# A minibinder against a DUF1672 family protein

The target is a DUF1672 family protein from Metabacillus lacus.

Target sequence: MVHNAVGAKHGIMVFVESPNEPRFHTFAMMPVDAKEGKIFPEDIWTVEMEVEQALFGGLLAMIMEEEFAALDEYFEEFTNNHPVVGLRKEAINNVKKTGYTTPYYFLQPSLLQEELILINSLYLQNADITKEELRNHFDKLAYEEDKLSFVINLYMKEPDVEPDEEIIQLLVDDIINLEEFPRGKYTFFLHDHDISKLSGMGSKENSLREGQLEHIIKD

Starting binder: MNRLKAFIDANGDYFLMVGGWAIKYDKEEGVEEFNAKRKKLLVAAGLITEEEAEELEDEFEEDDELIDDYEITEDQEIFLKSMMLQ

This is the structural model for those sequences.
Amino acid sequence: MVHNAVGAKHGIMVFVESPNEPRFHTFAMMPVDAKEGKIFPEDIWTVEMEVEQALFGGLLAMIMEEEFAALDEYFEEFTNNHPVVGLRKEAINNVKKTGYTTPYYFLQPSLLQEELILINSLYLQNADITKEELRNHFDKLAYEEDKLSFVINLYMKEPDVEPDEEIIQLLVDDIINLEEFPRGKYTFFLHDHDISKLSGMGSKENSLREGQLEHIIKD
Amino acid sequence: MNRLKAFIDANGDYFLMVGGWAIKYDKEEGVEEFNAKRKKLLVAAGLITEEEAEELEDEFEEDDELIDDYEITEDQEIFLKSMMLQ
């Protein structure tokens, strides 16, 4: 809510998680009366579209489970065979997020607001809708435009080692050429090893990047 | 919505948000880290220069205050989210 509005109640940000599938995380504002130490749970409100985006992230995880499992398995093997790692769980947990994120990648949907509402309403109007049926509706949207982005972040395993151009090129080639991975737009980052919490941005200037300036589309 | 936001909630804690992602910083122990990360994100998005970042306000007088609210592109959002995880 806009807390600077005249007469608006002050609130605290709370983070919530769905109890069942589709699994999603979001945040809400709980109004408080700080002088009286009271909370008003019945007046909880959310920022527009944040809940819808969170729900959609859970729906994607549900309908694309096999493709995401293939990606996860690939990155586990890739990081076993090359001197790179993904994020630690602590780093992921430090950021409260909507959508789907693993140690190796996160999703960035780019649906228009009306498209996102449409897909969510199919589920909300019929919670018994099958994964296949929901997937078919999503695929029709995705086939005409690149509505789903995959953002890959890997890190060199050893300190003081520069990001390796051959490693990122192999990664890009595998993702683009292997048929089992999802269609969509892909962005790749390969960073040096970052161990400093306060100064963690200095090493990112030497990061290798593919698909950021000229998009990489997997058909 | 593709937005970069910074704000203080009613409890006095600081938040950085990019799209649907957020980092919470404790009002007493997290202010230095909040200011550092906020400036890095603003510079990375090309919204301010490094010189302008050095001159930004580091102290805020009121709880429940909006500090930043910028519209960003999808490519900027992707990059900024990657930086939030670091």

All structures and binding effects described here are computed estimates that only experiments could confirm.

## The third helix and the target's sheet

The first candidate swapped the binder's Asn11 to Tyr and Glu74 to Ser, and it was a far poorer predicted binder than the starting design. Asn11 had rested against target Ile12, while Glu74 only grazed target Gln108, Ser110, Ser149 and Lys185. The candidate had no reliable docked structure, and such light contacts do not explain so large a loss.

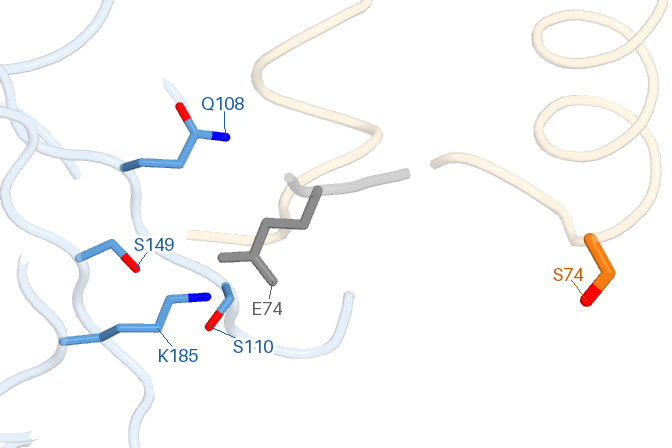
Glu74 to Ser, overlaid on the earlier pose near target Gln108, Ser110, Ser149 and Lys185, with the old side chain gray, the new one orange and target residues blue. Only one of the repeated predictions is pictured each time, with dashes for its possible hydrogen bonds; the text counts only contacts that most of the models share.

Swapping Ser82 to Tyr and Gln86 to Tyr was predicted to destabilize the complex severely. Ser82, in the binder's third helix, had hydrogen-bonded to target Asn153 and sat against Phe189. Gln86, at the binder's tip, had hydrogen-bonded to target His191 and lain on Tyr155 and Lys204. No convincing pose remained, perhaps because aromatic rings could not fit where smaller polar groups had reached their partners.

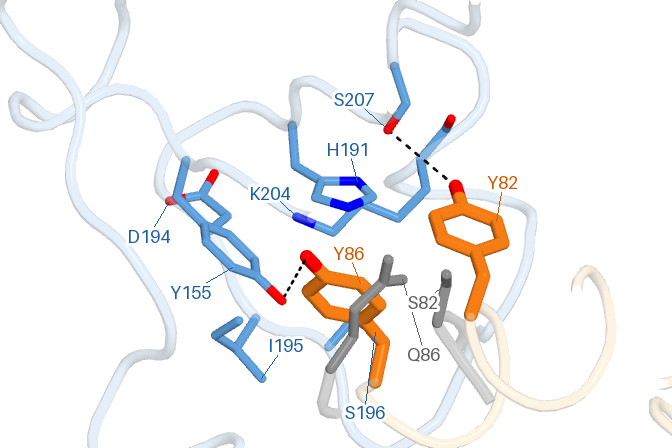
Ser82 to Tyr and Gln86 to Tyr, with target Tyr155, His191 and Lys204.

With Glu74 to Tyr and Lys81 to Met, the next candidate underperformed badly in silico. Glu74 had been peripheral, but Lys81 had lain along target Phe106 and Gln108 and hydrogen-bonded to the latter. Methionine keeps a long nonpolar chain but lacks lysine's amino group. That may have contributed, although the placement was too uncertain to show either new side chain's contacts.

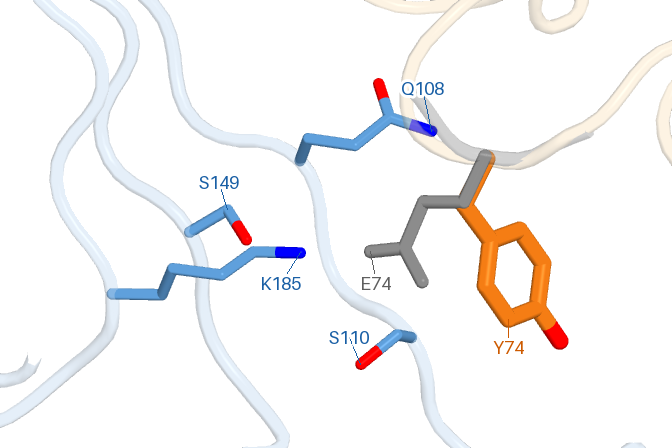
Glu74 to Tyr, overlaid on the earlier pose beside target Gln108, Ser110, Ser149 and Lys185.

A candidate carrying Lys40 to Gln and Ile78 to Ser was expected to be a weaker binder. Lys40, in the binder's first helix, had packed against target Met201, whereas Gln40 merely brushed Gly202 and Lys204. Ile78 had covered target Gln108, Val151 and Thr187. Ser78 kept Val151 and hydrogen-bonded to Gln108, but lost Thr187, while binder Lys81 lost its own hold on Gln108. The new hydrogen bond apparently did not repay these losses.

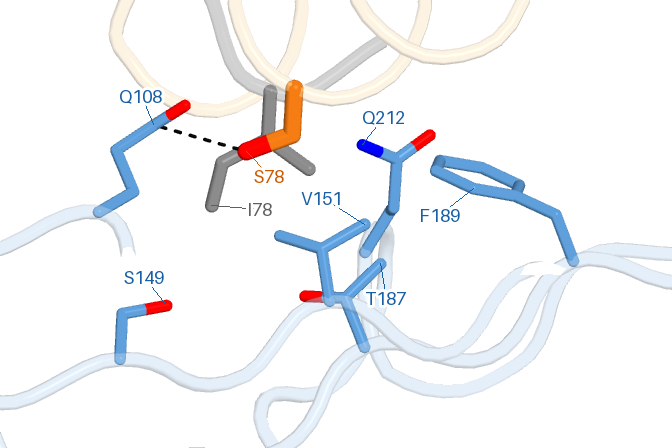
Ile78 to Ser, facing target Gln108, Val151, Thr187 and Phe189.

## The binder's N-terminal strands and their surroundings

Asp9 to Glu together with Glu33 to Leu gave a much poorer predicted binder. Asp9, in the binder's first strand, had touched target Ile12 and hydrogen-bonded to the backbone of Met13. Glu33, in its first helix, had leaned on target Leu198. Keeping a charge and placing leucine beside leucine both look mild, yet no dependable pose emerged, and the old contacts leave the cause unclear.

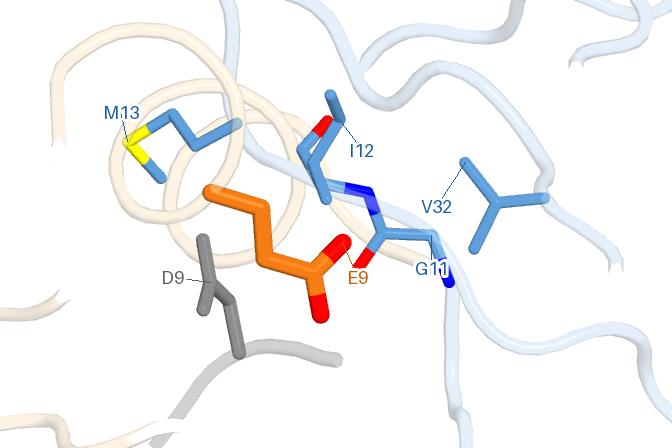
Asp9 to Glu, overlaid on the earlier pose near target Gly11, Ile12, Met13 and Val32.

The swaps Met1 to Gln and Glu77 to Lys were predicted to destabilize the complex greatly, leaving its arrangement uncertain. Binder Met1 had scarcely reached target Gln53, but Glu77 had hydrogen-bonded to target Gln108. Lysine reverses the charge and cannot accept a hydrogen bond as glutamate does, which makes position 77 a plausible, though unproven, source of the loss.

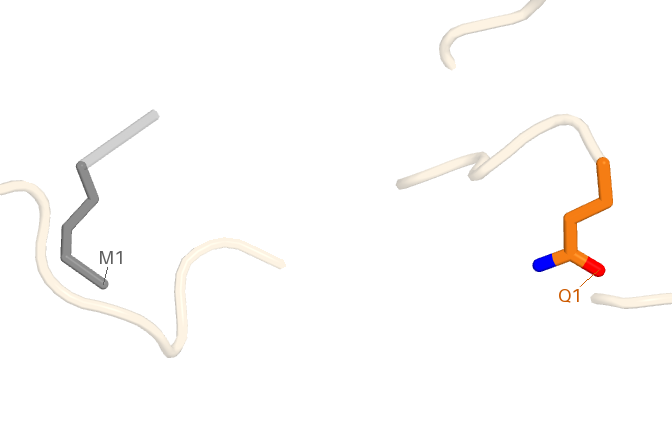
Met1 to Gln, overlaid on the earlier pose, with no target residue near enough to draw.

Asp9 to Tyr with Leu66 to Tyr left predicted binding about unchanged. The pose shifted, and Tyr9 lay against target Trp45 instead of Ile12 and Met13. Binder Phe7 and Ala10 lost their contacts with target Met13 and Gly11, while binder Glu32 gained one with target Leu198. Loop position 66 had no lasting contact either way. Aspartate thus seemed dispensable at position 9, but the starting design remained the current lead.

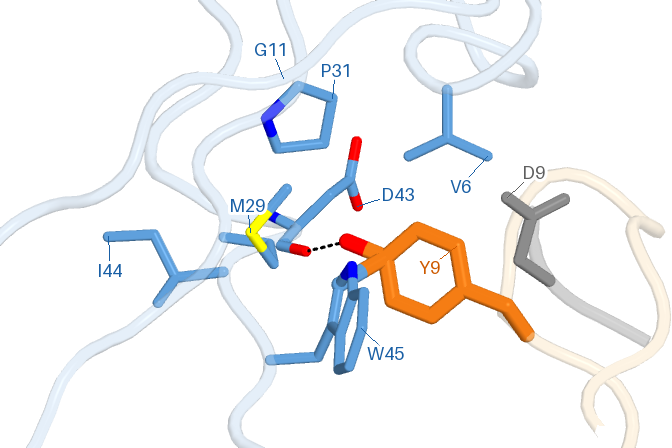
Asp9 to Tyr, with target Val6, Gly11 and Trp45 among its neighbors.

The next candidate combined Ala10 to Met, Met17 to Gln, Val43 to Tyr and Leu85 to Ile, and it outperformed the current lead in silico. In a binder loop, Met10 gave up alanine's backbone hydrogen bond to target Gly11 but extended to Val32 and Ala34. Gln17 stayed on target Phe27. Tyr43, in the first helix, reached target Met201, which valine had not. Ile85 kept target Leu87 and Val95 and traded Phe106 for Asn153. The binder's Gly20 backbone also gained hydrogen bonds to target Glu50 and Thr98, although its Asp64 let go of target His10. Added nonpolar contact may have helped, but no swap was tested alone. All four were carried forward.

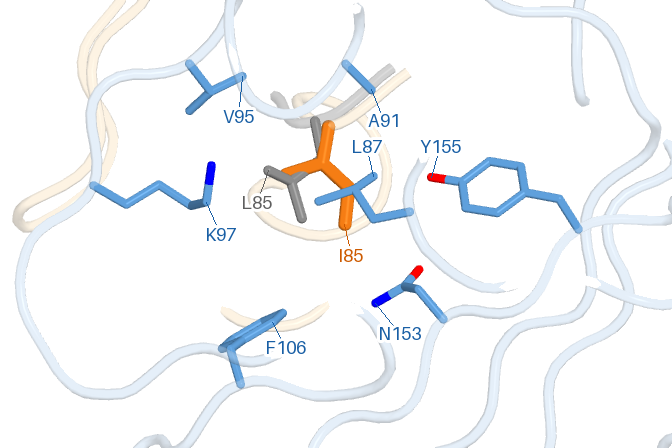
Leu85 to Ile, among target Leu87, Val95, Phe106 and Asn153.

Changing Met10 to Lys and Phe15 to Tyr produced a poorer predicted binder than this new lead. Binder Met10 had packed against target Gly11, Val32 and Ala34, and Phe15, in the second strand, against target Val6. Neither replacement held a consistent contact. A new salt bridge from binder Glu74 to target Lys185 did not make up the difference, suggesting that added polarity suited this greasy edge poorly.

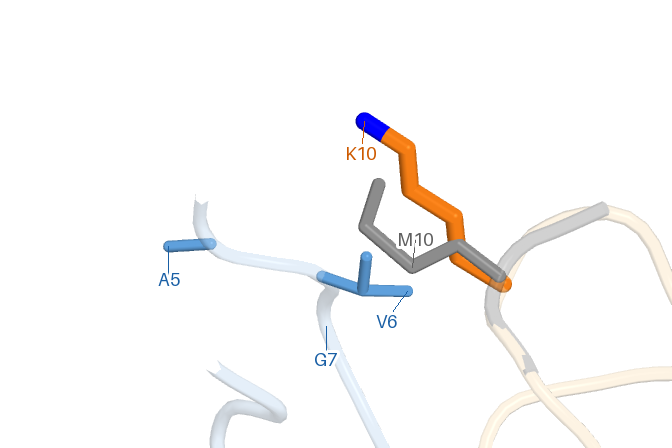
Met10 to Lys near target Ala5, Val6 and Gly7, with the earlier binder overlaid on the new pose.

## The two helices at the interface

Lys40 to Asn paired with Phe79 to Leu was predicted to stabilize the complex. Lys40 had contacted target Met201 and hydrogen-bonded to Ser203, while the shorter Asn40 sat against Gly200. Leu79 kept phenylalanine's contact with target Phe189 but not with Arg209, and binder Glu50 came to rest on target Met201. The contacts do not readily explain the gain. Both swaps entered the current lead, which hinted that the earlier Gln40 and Ser78 candidate had suffered more from losing Ile78 than Lys40.

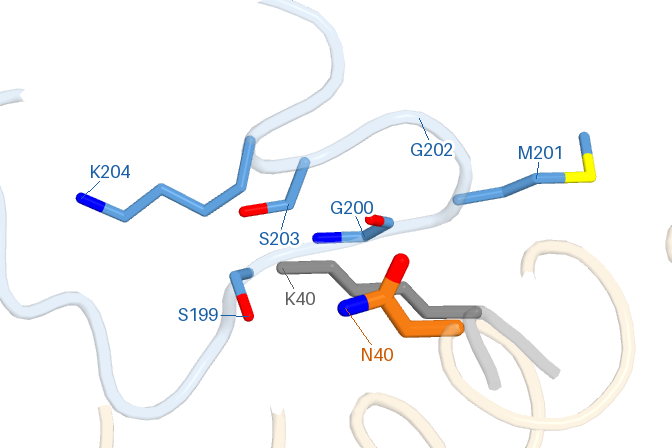
Lys40 to Asn, beside the target loop from Ser199 to Lys204.

A candidate with Lys24 to Thr, Tyr43 to Ser, Ile78 to Gln and Ser82 to Tyr was expected to bind far more weakly, and it could not be placed reliably. Binder Lys24 had only skimmed target Val6, but Tyr43 had covered target Met201, Ile78 had spanned Gln108, Val151, Thr187 and Phe189, and Ser82 had bonded to Asn153. Lost nonpolar packing and crowding at position 82 were both possible causes.

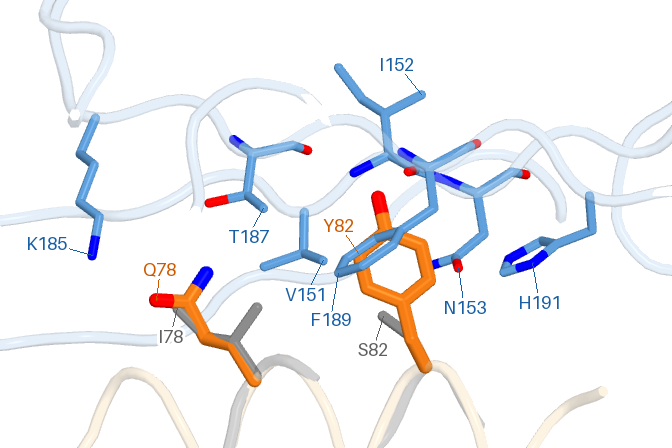
Ile78 to Gln and Ser82 to Tyr, overlaid on the earlier pose at target Val151, Asn153, Thr187 and Phe189.

## The glycine turn and the third strand

Gly19 to Arg and Gly20 to Lys sharply underperformed in silico, with no trustworthy pose. In this binder turn, Gly19 had lightly touched target Glu50, and the Gly20 backbone had hydrogen-bonded to target Glu50 and Thr98. Positive charges might seem suited to a nearby glutamate, but glycine permits backbone angles that other residues resist. Replacing both at once may have strained the turn.

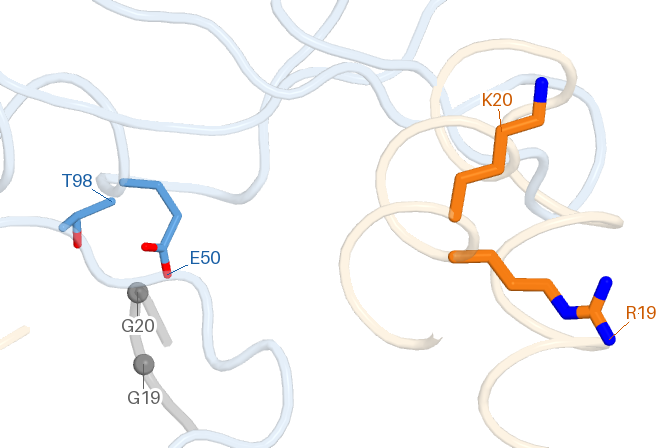
Gly19 to Arg and Gly20 to Lys, overlaid on the earlier pose near target Glu50 and Thr98.

Trp21 to Lys with Ser82 to Asp likewise made a far poorer predicted binder. Trp21, in the binder's third strand, had packed against target Val95, Lys97 and Phe106 and hydrogen-bonded to the Thr98 backbone. Lysine offers no comparable flat surface, and Asp82 would bring a charge against target Phe189. Either could have mattered, as no clear pose was obtained.

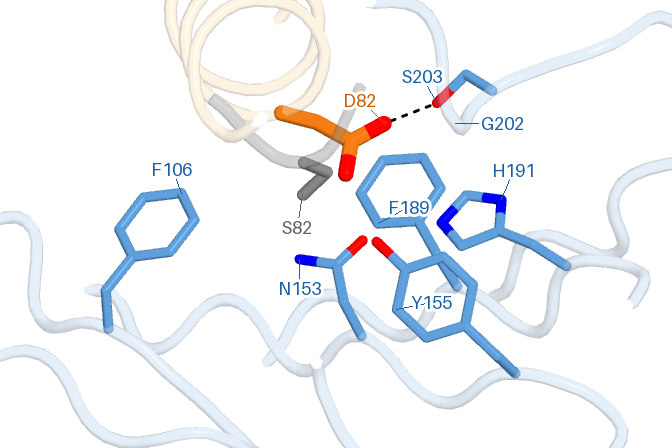
Ser82 to Asp, with target Asn153, Tyr155, Phe189 and His191.

When Trp21 to Lys was combined instead with Leu79 to Ala, the complex was predicted to be strongly destabilized. Here the contacts could be followed. Binder Lys21 touched only target Thr98, having lost tryptophan's packing and hydrogen bond, while Ala79 still reached target Phe189. New hydrogen bonds from binder Asn40 and Glu74 did not compensate. Both Lys21 candidates pointed to the indole ring as an anchor, though neither isolated it.

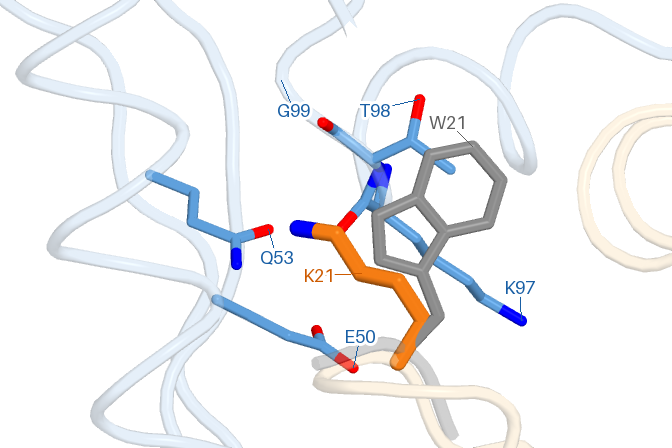
Trp21 to Lys near target Glu50, Lys97 and Thr98, with the earlier binder overlaid on the new pose.

## The C-terminal helix and the rim

The combination of Met1 to Val, Glu32 to Val, Ile78 to Gln and Met83 to His was expected to be a much weaker binder, and its docking was uncertain. Binder Met1 and Met83 had made glancing contacts with target Met49 and Ser203, respectively, and Glu32 had rested on target Leu198. Ile78 had been the most extensively packed, so putting a polar residue there was again a likely contributor.

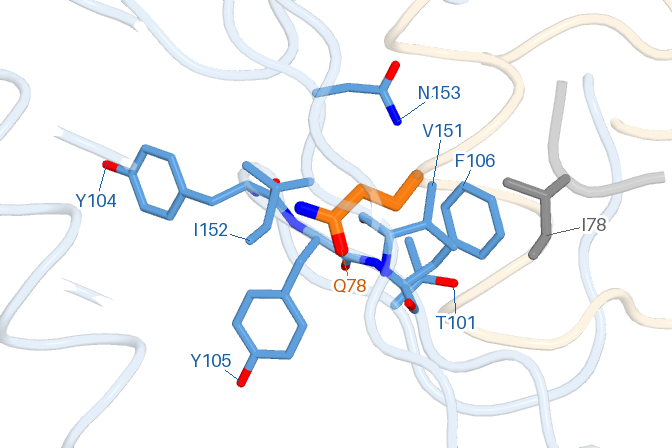
Ile78 to Gln, overlaid on the earlier pose with target Phe106, Val151 and Asn153.

Met83 to Leu and Met84 to Leu yielded a better predicted binder. Leu83 packed against target Lys204, where methionine had barely reached Ser203, and position 84 still only grazed target Val95. Binder Tyr43 added contact with target Gly202, and Ile85 settled against Val95, although Gly20 lost a hydrogen bond to target Thr98. Leucine favors helices and is less flexible than methionine, so it may have steadied this end of the helix. Both swaps joined the current lead.

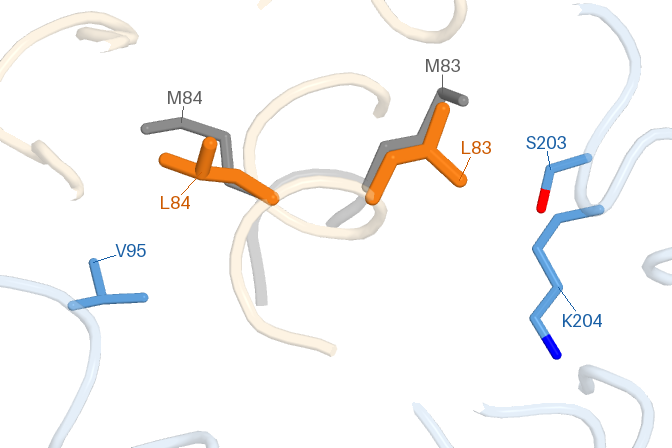
Met83 to Leu and Met84 to Leu, near target Val95, Ser203 and Lys204.

Gly20 to Tyr with Ala36 to Thr performed about as well as the current lead in silico. Binder Tyr20 exchanged glycine's backbone hydrogen bonds to target Glu50 and Thr98 for packing against Met49 and Gln53. Thr36, in the first helix, stayed on target Leu198. The turn could apparently accept a large residue with Gly19 intact, but neither swap was kept.

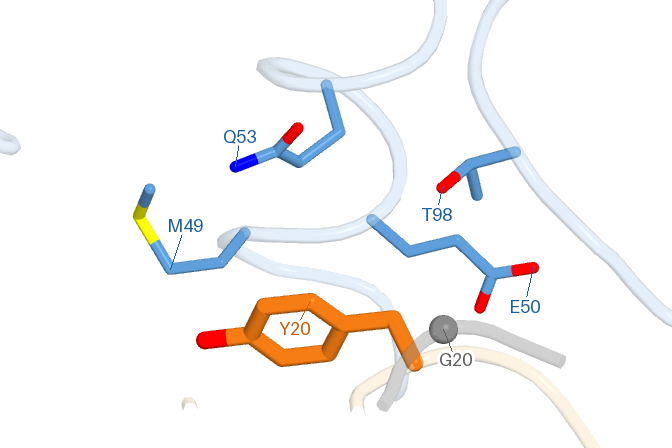
Gly20 to Tyr, with target Met49, Glu50, Gln53 and Thr98.

## The interface as a whole

The best design was the one that introduced Leu83 and Leu84 while retaining Met10, Gln17, Asn40, Tyr43, Leu79 and Ile85. It was a far better predicted binder than the start, with a confidently modelled interface.

Final binder: MNRLKAFIDMNGDYFLQVGGWAIKYDKEEGVEEFNAKRKNLLYAAGLITEEEAEELEDEFEEDDELIDDYEITEDQEILLKSLLIQ

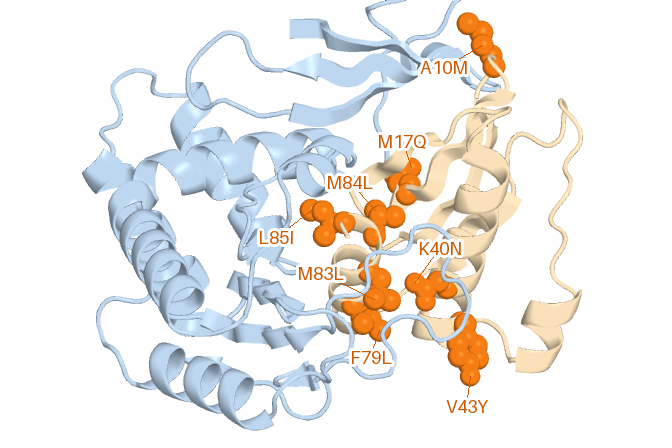
The final complex, with the target pale blue, the binder pale orange and side chains that differ from the start as orange spheres.

The predictions favor a binder whose third helix lays nonpolar side chains across the target's sheet: Ile78 on Val151, Thr187 and Phe189, and Leu79 on Phe189. Toward the helix end, they favor Leu83 against target Lys204 and Ile85 among target Leu87, Ile92 and Val95. Polar partners complete this face, with a small Ser82 bonding to target Asn153, Glu77 and Lys81 to target Gln108, and Asp75 pairing with target Lys185.

Beside the helix, the models favor a large aromatic Trp21 against target Val95, Lys97 and Phe106, with the binder's Gly20 and Ala22 backbone bonding to target Thr98 and Lys96. At the edges, they favor Tyr43 over target Met201 and nonpolar residues at binder positions 10 and 15.

Because swaps always came in groups, the cautions are inferences. The predictions argue against polar residues at binder position 78, bulk or charge at 82, lysine at 21 or 77, and replacing both glycines of the turn with long, charged residues.